# Nanobody substitutions against a Rubritalea ParE toxin

Target, the ParE toxin of the type II toxin–antitoxin system parDE from Rubritalea: MADYKLSLLAEEDLISIYAYTYETWGIEQLDTYKGYLTKALEEITADPFGIGSKSRDDLAEGCRTYRVQHHYYVYRVKNSTVETARVLHEYMDFHLQTKESYFPI

Starting nanobody (VHH): DVQLQASGGGSVQAGGSLRLSCVASQNLSPFFLMGWYRQVPGSQRERVALIVVRTIDYAGSVEGRFTISRDNAKNSIYLQMNNLKPEDSAVYYCRARRGRDYWGQGTQVTVSS

A model of the two together, with the target as the first chain:
């Protein structure tokens, strides 16, 4: 079973998603969406190259994306660890929002 | 608009305890996101402990040692820090969010070995 790390930016991305979801739709939708995001991270960690994972070497070497509803985990695997750089909304410019330096150390 | 005043920092030996306080200029009852971040010079601010609606998230490095709480009657949030380690040395900032983020000025915590 792989391990995982979230970058500081990815942590803040999640917090912003939670805040926006609660502010817009309330606690029930927050709980539901948080569940989707948590389950997706577990799925990525269990099988980082499985169904639903898409290669995105154009963003950064070894980079992959995994869609969760209206967001994407942007991650790579290094030393058997899933390193998540960002959690981006589907309408964001992934090239502007993703840099090699964003991956956790 | 909303002002947050952090206090309670200081110098302590490793293994010691400190209690940080953050007092808001307005009622905190409507705020659903509040907590503590810390920053060492040259690094990004990192989450320490955060209340998000009805859940509490701690950084792994402080698990079991730090406890966040809130007292709406006093418009305050607190961070009880036990078993302090030198790597906990930082400026600690409180955060509260309702539509936008509000940040306190910070309070210095220094843990000597």

The site is a helical surface of the toxin. Initially, the nanobody's CDR1 and CDR3 lie near target Ala19 and Glu23, CDR2 reaches from target Ile15 to Lys34, and the framework meets target Leu8, Glu11 and Glu12.

All structures are computed, and every statement about binding is a prediction drawn from them rather than a measurement. Each design modifies the best nanobody so far, called the template, and is compared with it. Numbering is sequential along each chain, and residues belong to the nanobody unless assigned to the target.

## Asn32, Met50 and Gly98

Asparagine in place of Phe32, methionine in place of Leu50 and glycine in place of Arg98 are predicted to weaken binding greatly. No reliable pose emerges. In the template, Phe32 of CDR1 covers target Ala19, Tyr22 and Glu23, Leu50 of CDR2 meets target Ile15, and Arg98 of CDR3 grazes target Glu23. Reduced nonpolar packing is one possible cause.

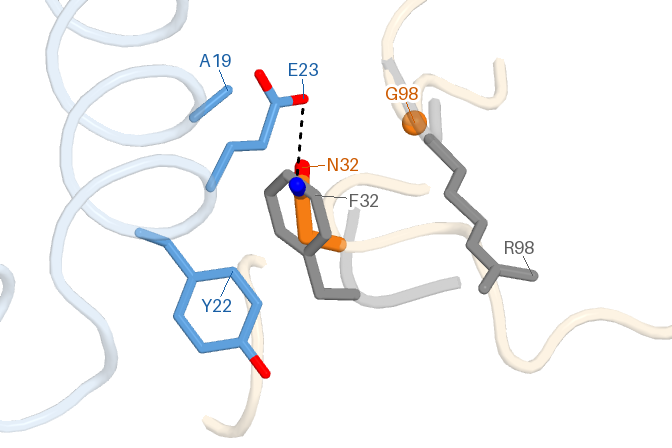
Asn32 and Gly98 in place of Phe32 and Arg98 near target Ala19, Tyr22 and Glu23, with old side chains gray, new ones orange and target residues blue. Throughout, dashed lines are the polar contacts of just the one model drawn; the text follows the consensus of the predictions, so the two can differ.

## Arg32, Lys33 and Ser55

With arginine in place of Phe32, lysine in place of Leu33 and serine in place of Thr55, the modelled interaction gets much weaker. The complex cannot be placed confidently. Leu33 lies just beside target Ile15 and Ala19, which may be poor neighbours for a charge, while Thr55 hydrogen-bonds to target Lys34. The individual effects cannot be separated.

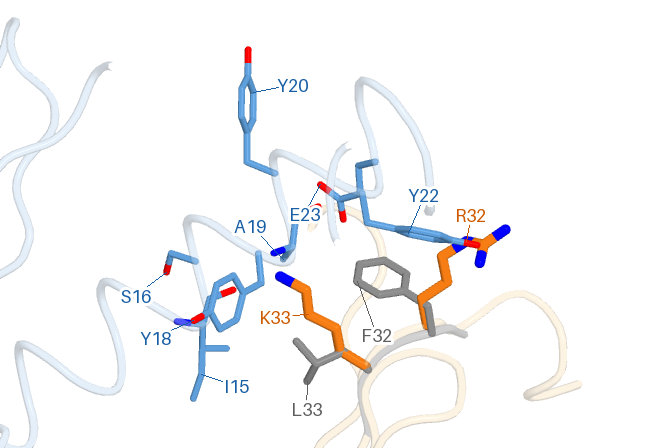
Arg32 and Lys33, overlaid on the template pose, near target Ile15, Ala19, Tyr22 and Glu23.

## His32

Histidine in place of Phe32 is predicted to strengthen binding. The new ring loses contact with target Ala19 but still rests against target Tyr22 and Glu23, and adds a hydrogen bond to the latter. Combining a flat ring with a donor probably suits this acidic edge. This design becomes the template.

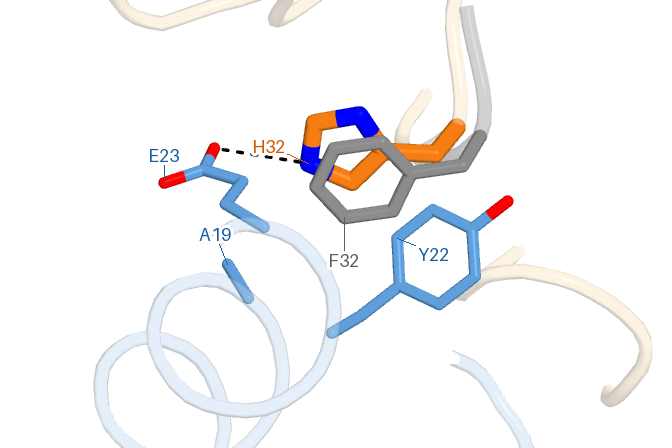
His32 in place of Phe32, beside target Ala19, Tyr22 and Glu23.

## Ser30, Phe32 and Leu55

Serine in place of Pro30, phenylalanine in place of His32 and leucine in place of Thr55 make the modelled interaction far weaker. The pose is uncertain. Pro30 has no consistent target contact, but the other substitutions remove the groups that hydrogen-bond to target Glu23 and Lys34.

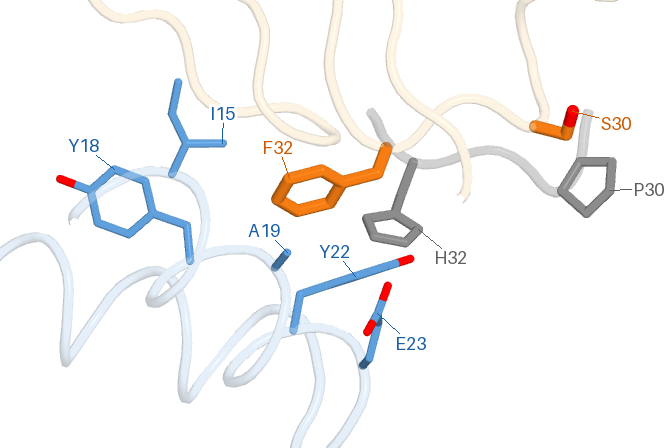
Ser30 and Phe32 in place of Pro30 and His32, near target Ala19, Tyr22 and Glu23.

## Phe32, Leu55 and Ala100

Phenylalanine in place of His32, leucine in place of Thr55 and alanine in place of Arg100 are expected to weaken binding sharply. Again no dependable pose results. Arg100 has no regular target partner and Phe32 is accommodated in the starting nanobody, so suspicion falls on Leu55, although it is not tested alone.

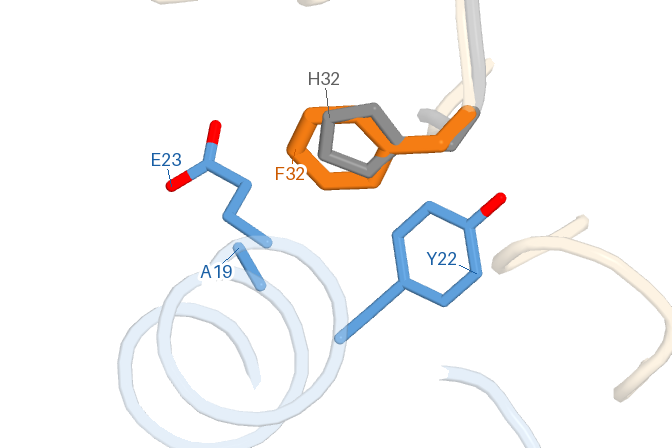
Phe32 in place of His32, beside target Ala19, Tyr22 and Glu23.

## Trp54, Ile55 and Phe57

With tryptophan in place of Arg54, isoleucine in place of Thr55 and phenylalanine in place of Asp57, the modelled interaction gets stronger. Arg54 lay against target Ile27 and formed a salt bridge with target Asp31; Trp54 spreads across both, plus target Leu30 and Lys34. Ile55 exchanges the hydrogen bond to target Lys34 for packing against target Tyr18, Leu30 and Lys34. Phe57 reaches target Leu14, Ile15 and Tyr18, where Asp57 had no lasting contact.

The pose also shifts. Arg47 gains a salt bridge to target Glu12 and contact with target Ile15, and Val52 meets target Tyr18, while Tyr37 and Gln44 release target Glu12 and Leu8, respectively. Broader hydrophobic burial by CDR2 plausibly outweighs the lost polar bonds, though no single substitution can be credited. All three enter the template.

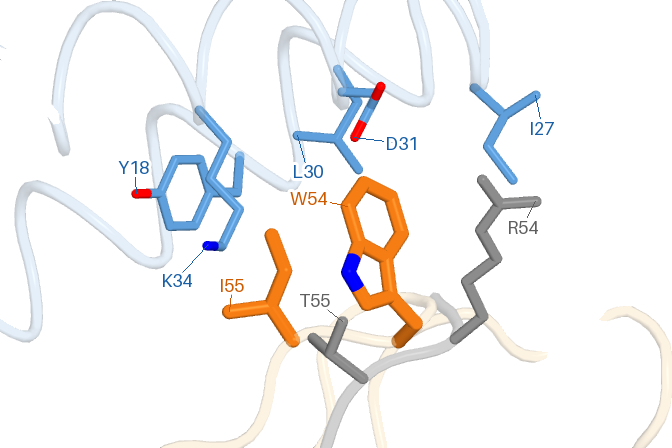
Trp54 and Ile55 in place of Arg54 and Thr55, with target Tyr18, Ile27, Leu30, Asp31 and Lys34.

## Trp55

Tryptophan in place of Ile55 is predicted to weaken binding severely. It yields no trustworthy pose. Isoleucine fits among target Tyr18, Leu30 and Lys34, a space that may be too confined for an indole ring.

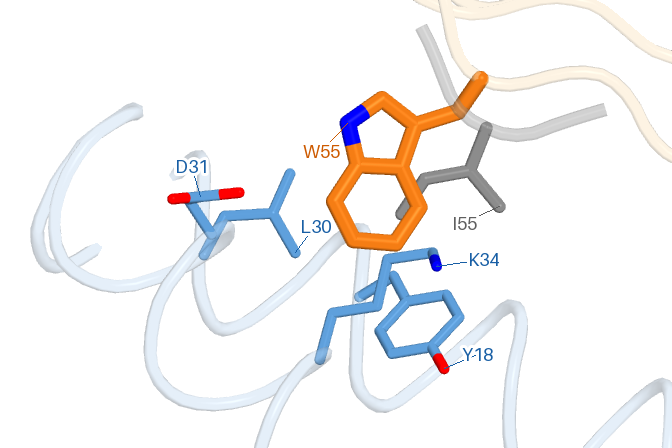
Trp55, overlaid on the template pose, among target Tyr18, Leu30, Asp31 and Lys34.

## Phe32, Arg99 and Ile100

Phenylalanine in place of His32, arginine in place of Gly99 and isoleucine in place of Arg100 make the modelled interaction stronger. The contacts do not explain why. In the shifted pose, both rings at position 32 cover target Ala19, Tyr22 and Glu23, but phenylalanine forfeits the hydrogen bond. Positions 99 and 100 have no persistent target contact before or after, and Val52 loses a contact with target Ala19. These substitutions are carried into the template together.

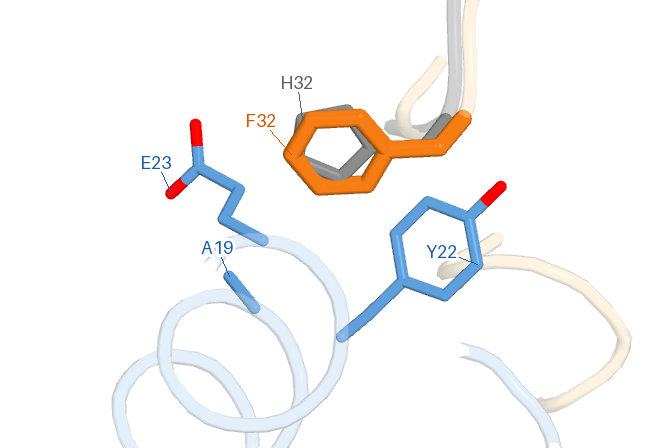
Phe32 in place of His32, against target Ala19, Tyr22 and Glu23.

## Tyr32, Leu55 and His57

Tyrosine in place of Phe32, leucine in place of Ile55 and histidine in place of Phe57 are predicted to weaken binding greatly. The binding mode is unresolved. Histidine brings polarity to the patch at target Leu14, Ile15 and Tyr18, leucine alters the branching beside target Leu30, and tyrosine adds a hydroxyl near target Tyr22. Any could be responsible.

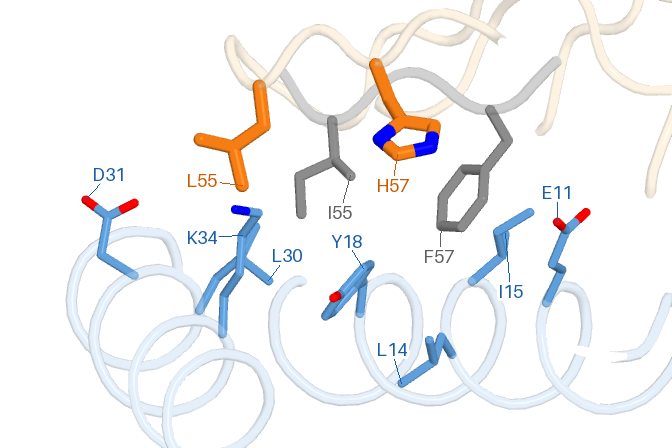
Leu55 and His57 in place of Ile55 and Phe57, near target Leu14, Ile15, Tyr18, Leu30 and Lys34.

## Tyr32, Arg33 and Arg53

The design with tyrosine in place of Phe32 and arginine in place of both Leu33 and Val53 has a far weaker modelled interaction. It lacks a credible pose. Val53 normally nestles against target Tyr22, Ile27 and Leu30, and Leu33 skims target Ala19. Long, charged side chains probably suit neither setting, despite the target's nearby acidic residues.

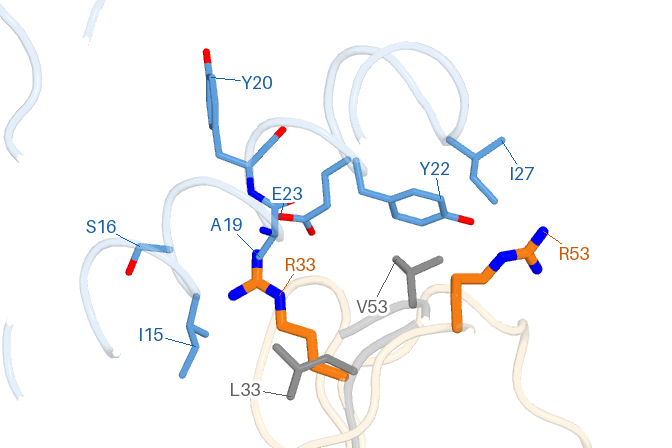
Arg33 and Arg53, overlaid on the template pose, near target Ala19, Tyr22, Glu23 and Ile27.

## Ile57

With isoleucine in place of Phe57, the modelled interaction gets weaker. Contacts with target Ile15 and Tyr18 persist, but that with target Leu14 disappears. Hydrophobicity alone therefore seems insufficient, and the ring's longer reach appears to matter.

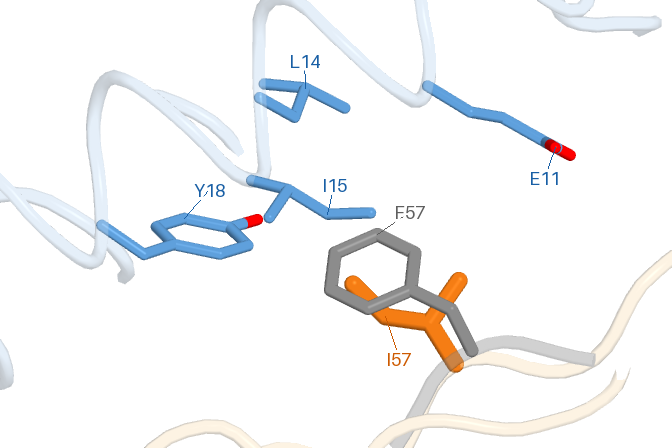
Ile57 in place of Phe57, with target Glu11, Leu14, Ile15 and Tyr18.

## Phe58

Phenylalanine in place of Tyr58 leaves predicted binding essentially unchanged. Tyrosine only brushes target Glu11 and phenylalanine makes no sustained contact, suggesting that the hydroxyl contributes little. The template keeps Tyr58.

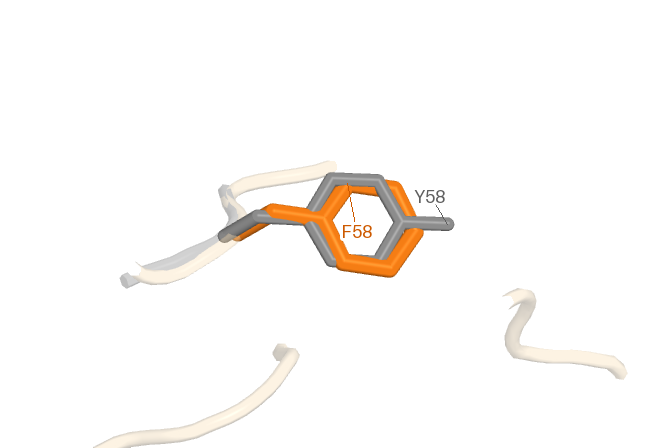
Phe58 in place of Tyr58, with no target residue close enough to draw.

## Ile52, Tyr57 and Leu98

Isoleucine in place of Val52, tyrosine in place of Phe57 and leucine in place of Arg98 are predicted to weaken binding substantially. Ile52 keeps target Tyr18 and adds target Ile15, Leu98 remains marginal to target Glu23, and Arg97 gains a salt bridge to that glutamate. Tyr57, however, leaves target Leu14, Ile15 and Tyr18 to hydrogen-bond with target Glu11. Uncovering the hydrophobic patch may cost more than the new bonds return.

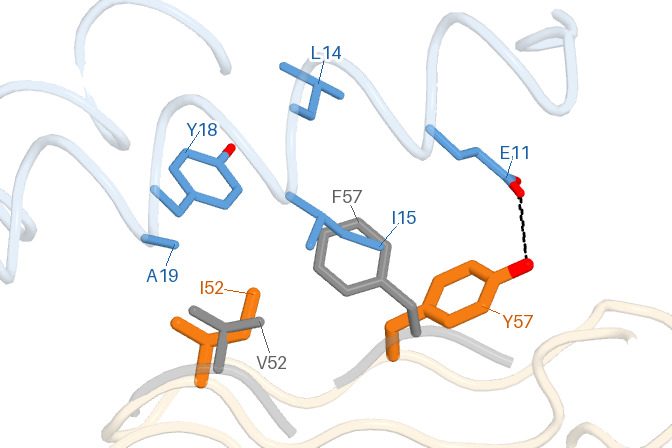
Ile52 and Tyr57 in place of Val52 and Phe57, with target Glu11, Leu14, Ile15 and Tyr18.

## Trp32, Trp53 and Asn54

With tryptophan in place of both Phe32 and Val53, and asparagine in place of Trp54, the modelled interaction gets far weaker. No convincing pose is found. The added rings may crowd target Tyr22, while asparagine is probably too small to span target Ile27, Leu30, Asp31 and Lys34 as Trp54 does.

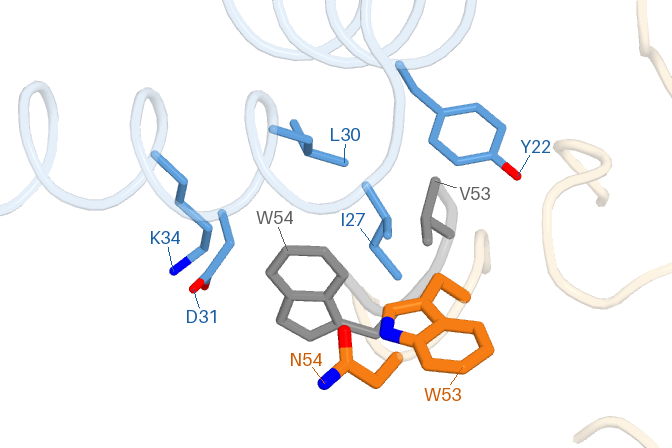
Trp53 and Asn54, overlaid on the template pose, near target Tyr22, Ile27, Leu30, Asp31 and Lys34.

## Gly33, Asn50 and Ala55

Glycine in place of Leu33, asparagine in place of Leu50 and alanine in place of Ile55 are expected to weaken binding drastically. The complex has no well-defined pose. Together they remove nonpolar bulk facing target Ile15, Tyr18, Ala19 and Leu30, which could leave the interface underfilled.

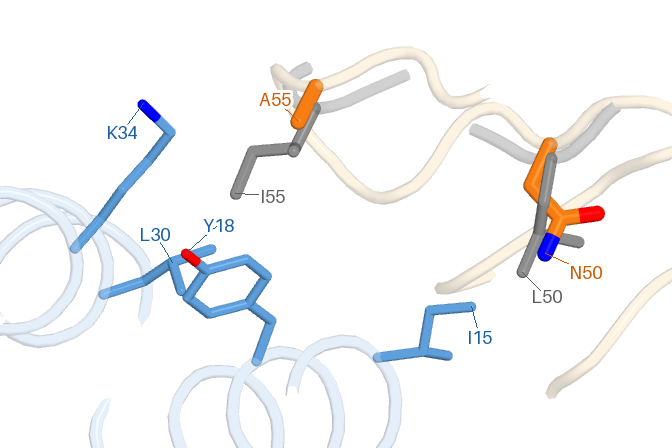
Asn50 and Ala55, overlaid on the template pose, near target Ile15, Tyr18, Leu30 and Lys34.

## Tyr54, Val58 and Ile97

Tyrosine in place of Trp54, valine in place of Tyr58 and isoleucine in place of Arg97 make the modelled interaction much weaker. Tyr54 retains tryptophan's partners and adds a hydrogen bond to target Asp31, and Val58 still only grazes target Glu11. Ile97 loses arginine's faint contact with target Ala19 and Glu23, and Val53 parts from target Ile27. These modest changes do not readily explain so large an effect.

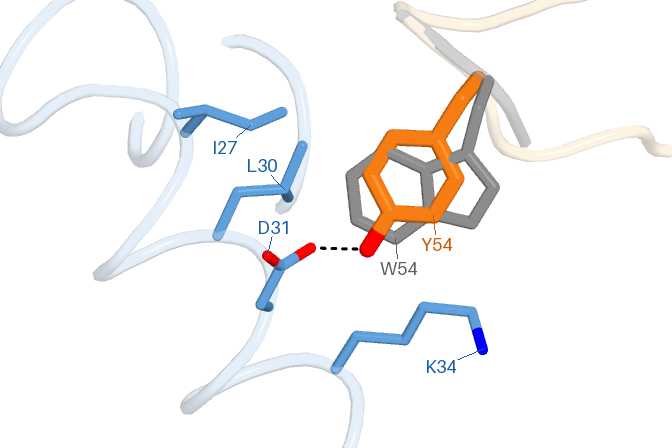
Tyr54 in place of Trp54, against target Ile27, Leu30, Asp31 and Lys34.

## Pro97

Proline in place of Arg97 is predicted to weaken binding severely. The pose becomes unreliable, although arginine only lightly contacts target Ala19 and Glu23. Proline may distort the CDR3 backbone, or the positive charge may matter near this acidic edge.

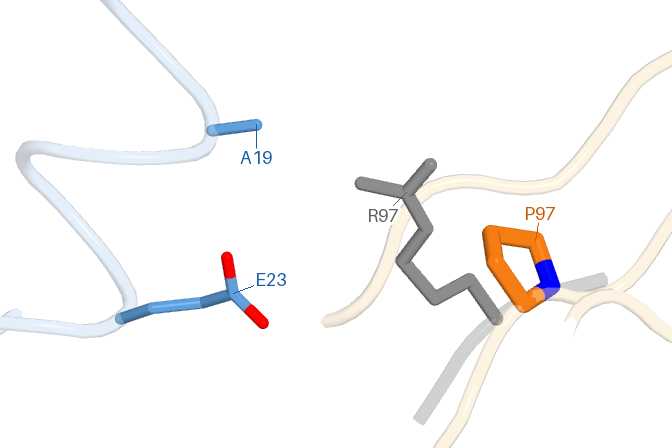
Pro97, overlaid on the template pose, near target Ala19 and Glu23.

## Phe33

With phenylalanine in place of Leu33, the modelled interaction gets far weaker. No pose can be assigned with confidence. Leucine's slight contact with target Ala19 hardly accounts for this; it may instead support the surrounding loops in a way the ring cannot.

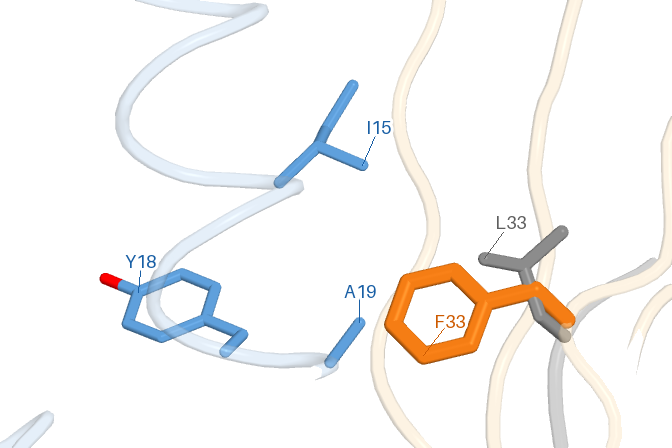
Phe33, overlaid on the template pose, near target Ile15, Tyr18 and Ala19.

## Phe50

Phenylalanine in place of Leu50 is predicted to weaken binding greatly. Both side chains rest against target Ile15, so the contacts offer no explanation. The larger, rigid ring may simply fit less well.

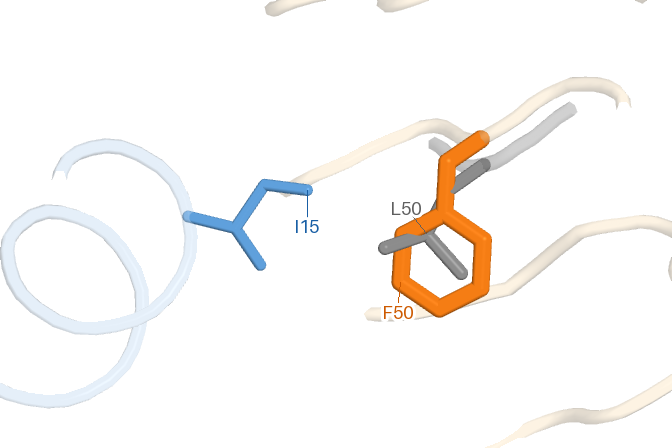
Phe50 in place of Leu50, against target Ile15.

## The best design and what the target favors

The best design carries Trp54, Ile55, Phe57, Arg99 and Ile100, with Phe32 restored. Its interface is modelled confidently, and its predicted binding is far stronger than that of the starting nanobody.

Final sequence: DVQLQASGGGSVQAGGSLRLSCVASQNLSPFFLMGWYRQVPGSQRERVALIVVWIIFYAGSVEGRFTISRDNAKNSIYLQMNNLKPEDSAVYYCRARRRIDYWGQGTQVTVSS

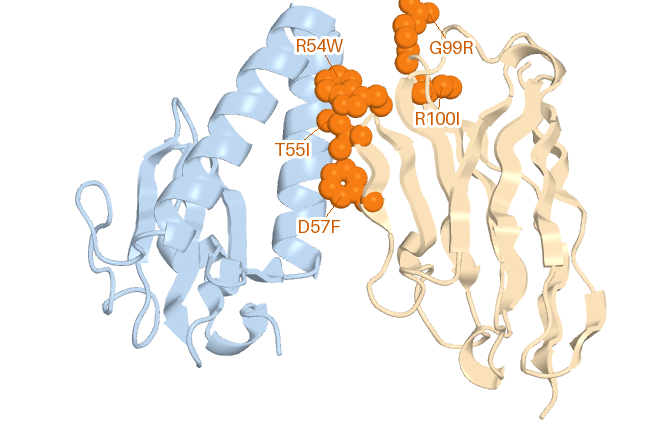
The final complex, with the target pale blue, the nanobody pale orange and side chains that differ from the start as orange spheres.

The predictions favor a closely fitted hydrophobic CDR2. It presents a broad tryptophan at position 54 across target Ile27, Leu30, Asp31 and Lys34, a β-branched isoleucine at 55 against target Tyr18, Leu30 and Lys34, and phenylalanine at 57 over target Leu14, Ile15 and Tyr18. Leu50, Val52 and Val53 supply compact aliphatic packing from target Ile15 to Leu30. On the flanks, position 32 suits phenylalanine or histidine beside target Tyr22 and Glu23, and framework Arg47 pairs with target Glu11 and Glu12.

Single substitutions argue against larger rings at 33, 50 and 55, a shorter side chain at 57, and proline at 97. Combined substitutions suggest, less certainly, avoiding charge at 33 and 53, leucine at 55, and polar rings at 57. Added hydrogen bonds do not reliably strengthen predicted binding, particularly when they displace hydrophobic packing.